Designing a minibinder against HypA

The binder covers a helix near the N-terminus of its target and a neighbouring beta strand near the C-terminus. The target is the hydrogenase maturation factor HypA from Ktedonobacterales.

Target sequence: MHELSIAQGIADVVEEQARICNAAHVREIRLKIGEANGVVYDSLTFCFEMIASLNPMLAGVQLVIDHVPHRAYCQTCHQDFVILNYIPQCPHCQQWSREIISGTELEVLEMEFASGGEEQ

Starting binder, 66 residues: RRPRITIKYQPIGDALLAHVRRRNVDDDDDDDDHETYLIIPPKDPNGPTYIYKLVNGRFVLIAVRQ

A model of the two together, with the target as the first chain:
């Protein structure tokens, strides 16, 4: 998946939501991006900022990114662990986990609108 | 209050599926609004992007971005 296409998809849906809510501008977008989803963070950020600068609804928007680690659950040890190098091997029991908890997220967690939806 | 909006994106091939959950600002009885969008990128750099919304079990074209 190309970062430009992802950035454009974020902008498209955020803009539509702002329109539905009669917002004047989008002030902030908080993203949740997993480290194992194949997205290069700097490329996504660059693409989004470029797209936003050309869109009156998004011009000047602040992008805040929550990075989410690649994690699994060990059913033998009943605990979560961080996956290193895409190898879901529990560091305690050395068994491979089949239950991935996080790391593939591509989400808008929230957005903040200017003017708050008050009527003018 | 402000609406609370979350969007979960799922890449499917070259397309992007977006699931929106929007909680209205009214009192404590609000049901969440749920919307689904499908974004089809252009096959060539100069082609259009198609944006569909799921309405009553069907994807309806709502925007074409050149």
């Amino acid at each position: 998946m190309h970062e430009l296409s992802i950035a454009q998809g974020i902008a498209d849906v955020v803009e539509e939501q702002a329109r539905i809510c009669n917002a004047a501008h989008v002030r902030e977008i908080r993203l949740k991006i997993g480290e194992a989803n194949g997205v290069v963070y700097d490329s996504l950020t660059f693409c989004f900022e470029m797209i936003a600068s050309l869109n009156p609804m998004l011009a000047g928007v602040q992008l805040v990114i929550d990075h989410v680690p690649h994690r699994a659950y060990c059913q033998t040890c009943h605990q979560d662990f961080v996956i290193l190098n895409y190898i879901p091997q529990c560091p305690h029991c050395q068994q491979w986990s089949r239950e991935i908890i996080s790391g593939t997220e591509l989400e808008v967690l929230e957005m903040e609108f200017a003017s708050g939806g008050e009527e003018q | 209050r402000r609406p609370r909006i979350t969007i979960k994106y799922q890449p499917i091939g070259d397309a992007l599926l977006a699931h929106v959950r929007r909680r209205n600002v009214d009192d404590d009885d609000d049901d969440d609004d749920h919307e689904t969008y499908l974004i089809i990128p252009p096959k060539d750099p100069n082609g259009p992007t198609y944006i569909y919304k799921l309405v009553n079990g069907r994807f309806v074209l709502i925007a074409v971005r050149q």

The binder's first strand pairs with the target strand around L106 and V108, while its other strands lie across the helix, near target D12, V13 and Q17. All structures and binding effects here are predicted, not measured. Each step makes replacements in the best design so far and is compared with it.

Binder R22 in strand 2 and E35 in strand 3 both hydrogen-bond to target Q17. Does R22Y+E35D make the predicted association less stable?

Result: Yes, it becomes less stable, and the model cannot place the binder reliably. A rigid ring and a shorter acid may struggle to reach Q17, though their effects cannot be separated. The starting design stays.

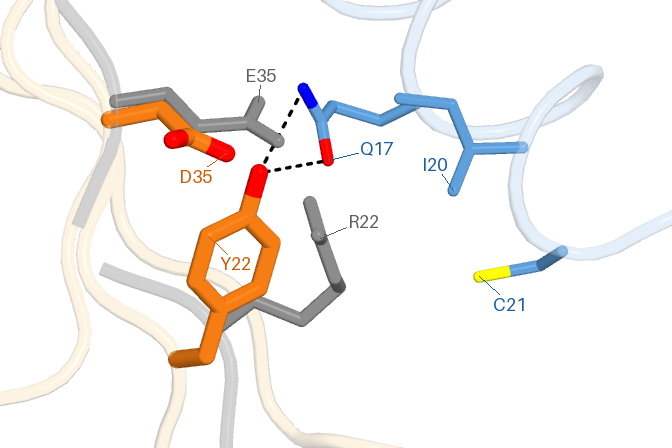
R22Y+E35D near target Q17, I20 and C21, with old side chains gray, new ones orange and target residues blue. In every panel, a dashed line is a polar contact in that particular model; a bond that most other predictions lack is treated as absent in the text.

Binder I5, in strand 1, rests against target Q17, M111 and F113. If the binder carried I5Y, would its predicted binding get stronger?

Result: No, it would weaken sharply, with no dependable bound arrangement. Tyrosine is probably too bulky for this spot between helix and strand. I5 stays.

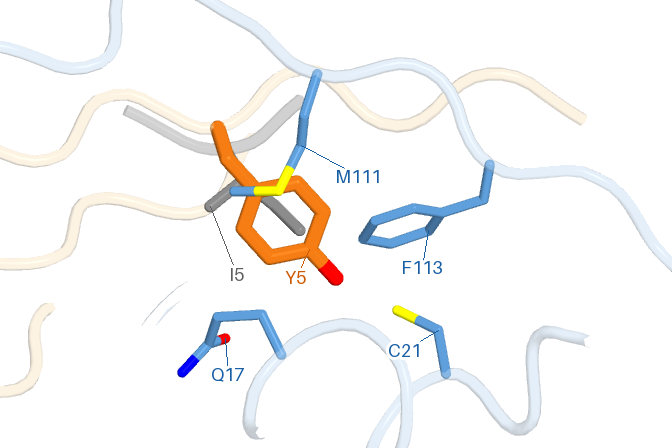
I5Y near target Q17, C21, M111 and F113.

Binder Y9, in strand 1, touches target G9, I10, V13 and L106. It hydrogen-bonds to the G9 backbone, and its own backbone pairs with L106. Does Y9K leave predicted binding unchanged?

Result: No, binding goes down steeply and the binder's placement becomes uncertain. Lysine likely puts a charge among nonpolar side chains while giving up the ring's packing. It is dropped.

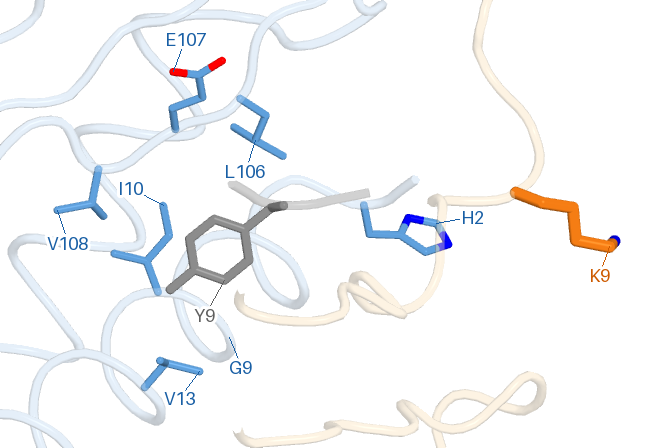
Y9K laid onto the earlier design's pose, near target G9, I10, V13 and L106.

R22F removes the binder arginine that hydrogen-bonds to target Q17 and leaves E35 alone. Quick sanity check on the prediction: gain, loss, or wash?

Result: Loss, again without a trustworthy pose. Phenylalanine's side chain cannot form that bond, which suggests the arginine matters in its own right. R22 stays.

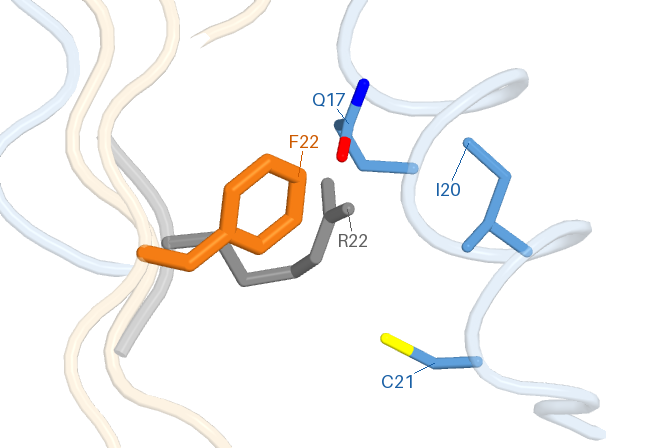
R22F near target Q17, I20 and C21.

Binder P41 sits in a loop and only grazes target S5. What is the computed verdict on P41F?

Result: Beneficial, by a wide margin. F41 lies against target M1 and S5. Binder I7, P11 and I39 gain contact with target M111, L106 and G9 respectively, while binder L16 leaves M1. The ring probably covers surface that proline could not reach. This becomes the best design so far.

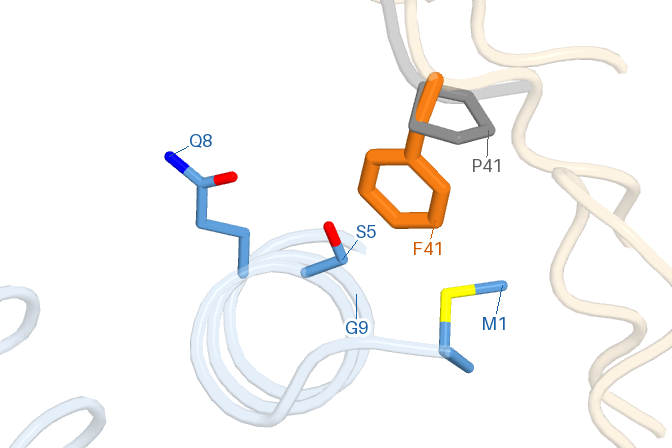
P41F near target M1, S5, Q8 and G9.

Binder I7, in strand 1, pairs its backbone with target V108 and touches V13, V108 and M111, while binder F41 covers target M1 and S5. Does I7V+F41H hurt predicted binding?

Result: Yes, it hurts. V7 keeps the pairing but loses M111, and H41 trades M1 for target Q8. Binder L16 and Y37 also lose target G9 and V13. Reduced nonpolar packing at either site could be responsible, and neither replacement is kept.

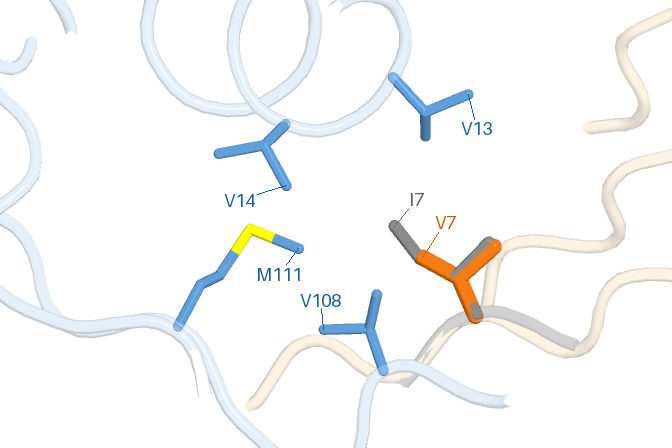
I7V near target V13, V14, V108 and M111.

I5A+F41L shrinks the binder side chain facing target Q17, M111 and F113, along with the one covering target M1 and S5. Does it make the predicted association less stable?

Result: Yes, much less stable. A5 merely brushes the target strand and L41 retains only S5, while binder P11 and L16 lose target M1 and G9. Both sites seem underfilled, although the blame cannot be divided. The pair is discarded.

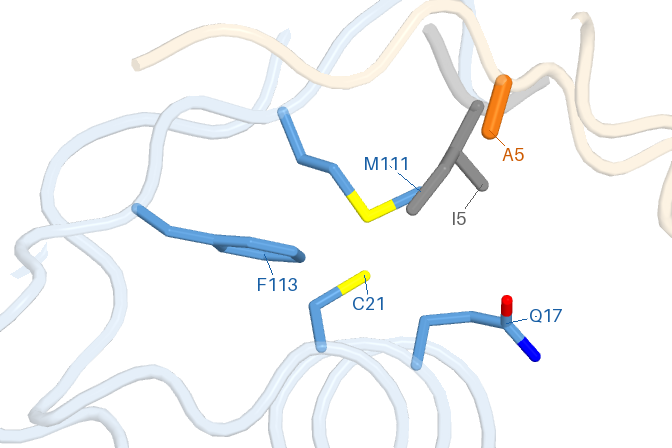
I5A near target Q17, C21, M111 and F113.

Binder Y9 still lies among target G9, I10, V13 and L106. If the binder carried Y9R, would its predicted binding get stronger?

Result: No, it would weaken greatly, and no reliable pose emerges. Arginine offers hydrogen bonds and a flat end group, but as with lysine, its charge probably suits this greasy patch poorly. Y9 stays.

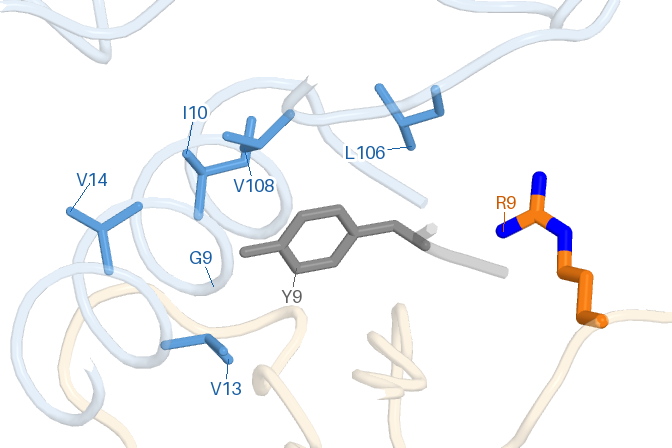
Y9R laid onto the earlier design's pose, near target I10, V13, L106 and V108.

Y9F+D14N removes the binder hydroxyl that bonds to target G9 and neutralizes a binder loop residue that skims target M1. Does it leave predicted binding unchanged?

Result: No, binding goes up. F9 loses G9 but touches target I10, V13, L106 and V108, with its backbone pairing intact, and N14 still only skims M1. Binder A18 gains target V13 as binder I7 loses M111. A purely nonpolar ring may fit better, though N14 could contribute. Both are carried forward.

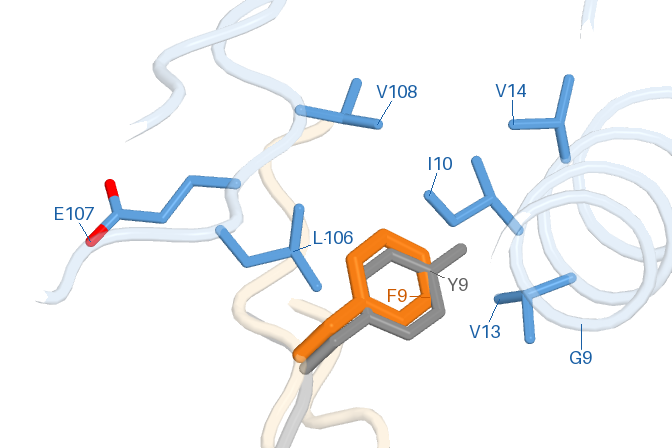
Y9F near target G9, I10, V13, L106 and V108.

Binder N14 has scant contact with target M1, and binder R22 hydrogen-bonds to target Q17. Quick sanity check on the prediction for N14I+R22Q: gain, loss, or wash?

Result: Loss, and a large one. I14 finds no lasting contact, and Q22 leaves Q17 for target C21, which binder P3 no longer touches. A new salt bridge from binder R4 to target E110 does not compensate. Losing the Q17 bond is a plausible cause, as with R22F, but I14 may share the blame. Neither is kept.

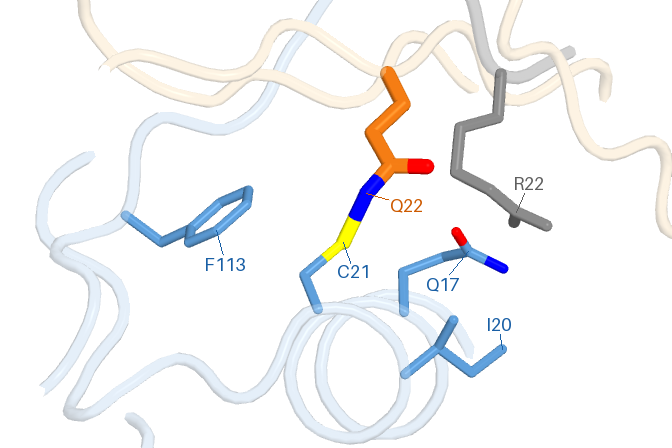
R22Q near target Q17, I20, C21 and F113.

Binder A18, in strand 2, touches target V13, and binder I39, in strand 3, lightly meets target G9, D12 and V13. What is the computed verdict on A18M+I39R?

Result: Detrimental, severely so. M18 still touches V13, and R39 contacts G9 and forms a salt bridge with D12. However, binder E35 loses its bond to target Q17, and binder Y37 comes off target V13 and E16. The longer side chains may crowd their neighbours away from the helix. The pair is dropped.

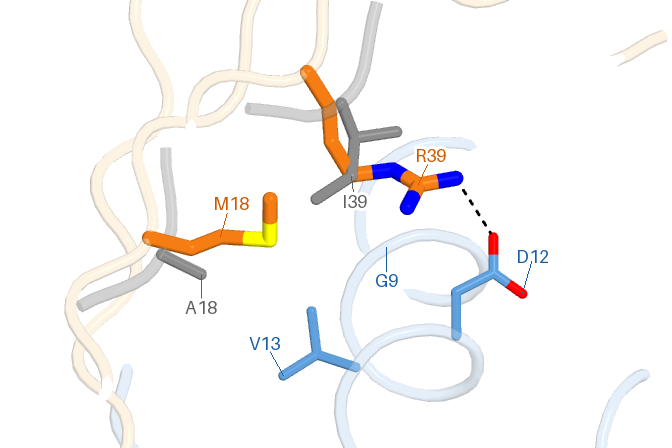
A18M+I39R near target G9, D12 and V13.

In strand 1, binder P3 touches target C21 and binder T6 touches target L109. Does P3Y+T6Q hurt predicted binding?

Result: No, it helps. Y3 keeps C21, while Q6 only grazes target V108 and L109. These contacts do not explain the gain, and neither replacement is tested alone. Both join the best design so far.

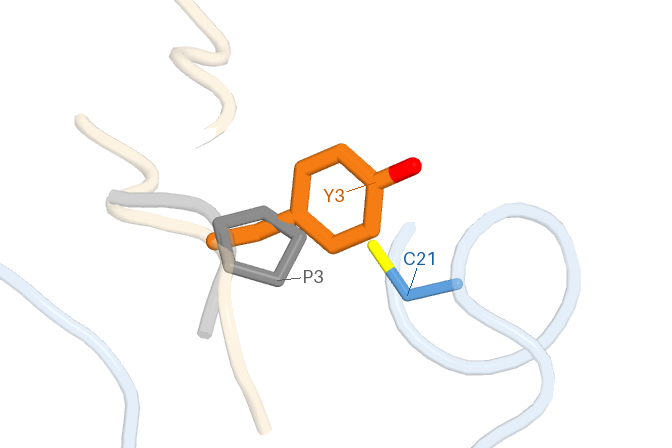
P3Y beside target C21.

Binder A18 presents just a methyl group to target V13. Does A18Q make the predicted association less stable?

Result: Yes, far less stable. Q18 still meets V13 and binder F9 picks up target V108, but binder Y37 loses target V13, E16 and its hydrogen bond to Q17. Y37 also suffers in the methionine variant, suggesting that position 18 must be small to leave it room. A18 stays.

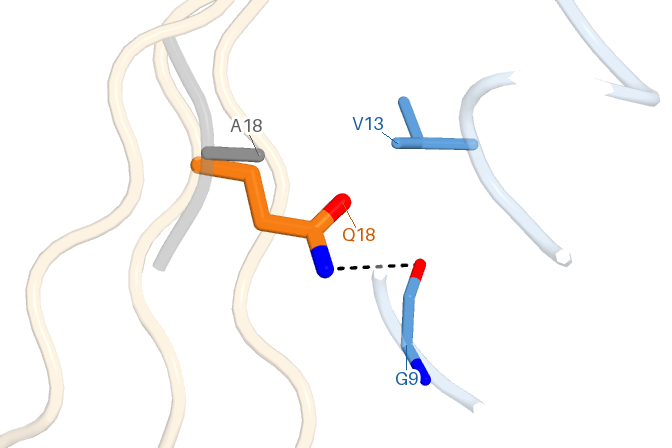
A18Q near target G9 and V13.

Binder I12, in strand 1, makes only glancing contact with target M1. If the binder carried I12L, would its predicted binding get stronger?

Result: No, binding would stay about the same. L12 is equally peripheral, so swapping similar side chains probably matters little here. I12 is retained.

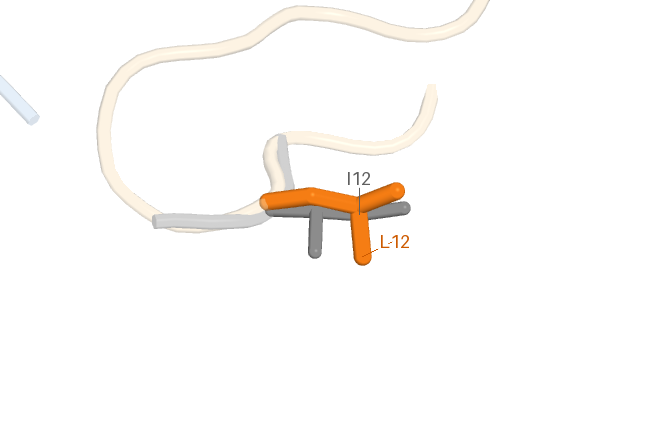
I12L, with no target residue close enough to be drawn.

Binder I5 meets target Q17, M111 and F113, and binder F9 meets target I10, V13 and L106. Does I5V+F9L leave predicted binding unchanged?

Result: Yes, essentially unchanged. V5 keeps the same partners, and L9 keeps I10 and L106, including the backbone pairing. Both L9 and binder A18 lose V13, while binder I7 regains target M111. Modest trimming seems tolerable when the side chains remain nonpolar. The pair is not adopted.

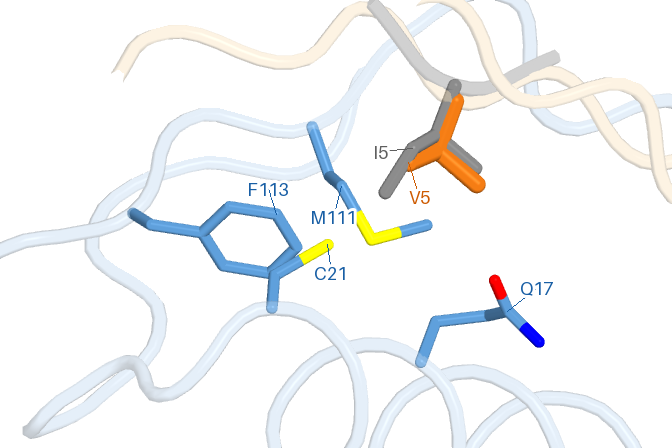
I5V near target Q17, C21, M111 and F113.

Binder V20, in strand 2, touches target Q17, and binder F41 now covers target M1, S5 and G9. Quick sanity check on the prediction for V20I+F41K: gain, loss, or wash?

Result: Loss. I20 adds target V13, but K41 hardly reaches M1 and S5. Binder G13 and L16 gain contact with M1 as binder P11 loses it, and binder Y37 loses V13 and its bond to Q17. The missing ring, crowding by I20, or both may be responsible. Neither is kept.

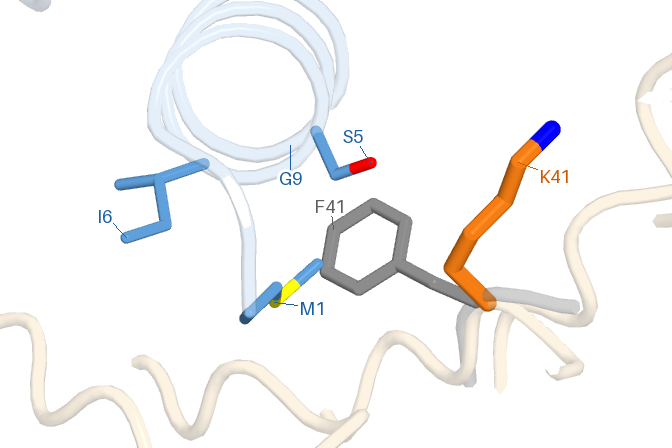
F41K near target M1, S5, I6 and G9.

In strand 1, binder K8 touches target E107, and binder P11 touches target M1, I6 and L106. What is the computed verdict on K8T+P11I?

Result: Neutral. T8 only brushes L106 and E107, while I11 keeps proline's partners. Both positions may be tolerant, or small effects may cancel. The pair is not carried forward.

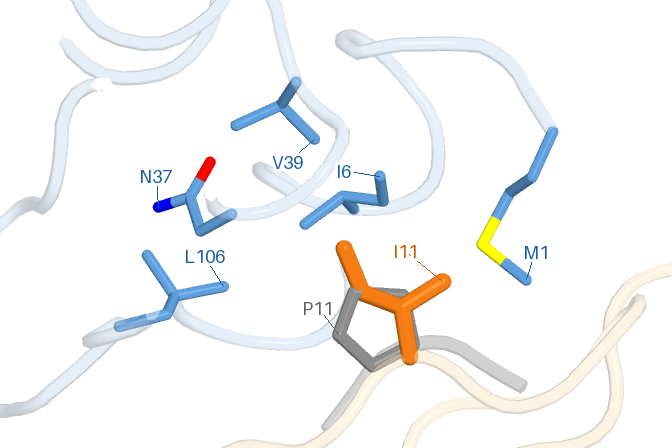
P11I near target M1, I6, N37, V39 and L106.

The best design overall carries P3Y+T6Q+Y9F+D14N+P41F. It is predicted to bind far better than the start, with a confidently modelled interface.

Final sequence: RRYRIQIKFQPIGNALLAHVRRRNVDDDDDDDDHETYLIIFPKDPNGPTYIYKLVNGRFVLIAVRQ

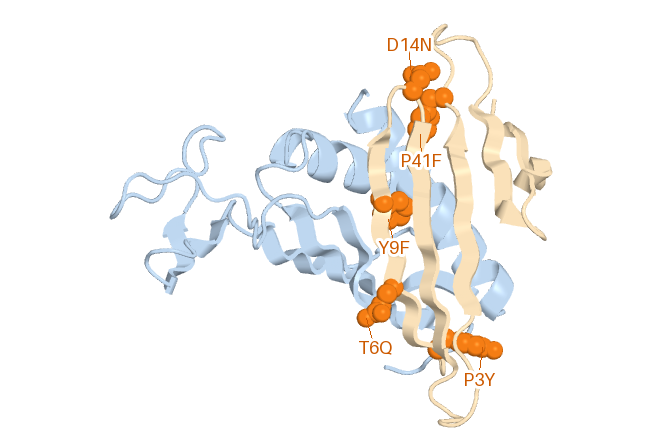
The whole final complex, target pale blue and binder pale orange, with side chains that differ from the start as orange spheres.

What does this target want from a binder? The predictions favor a first strand whose backbone pairs with target V108 and L106 through binder positions 7 and 9, with nonpolar side chains facing the gap between helix and strand. Position 5 suits isoleucine or valine, position 7 does well with isoleucine, and position 9 accepts phenylalanine or leucine. Phenylalanine at 41, covering target M1 and S5, gives the clearest single gain.

Along the helix, the predictions favor keeping binder R22, E35 and Y37 bonded to target Q17, with a small residue at 18. Binder R65 also retains its salt bridge to target D12, though it is never varied. They disfavor positive charge at 9, tyrosine at 5, long side chains at 18, and new salt bridges that come at the cost of the bonds to Q17.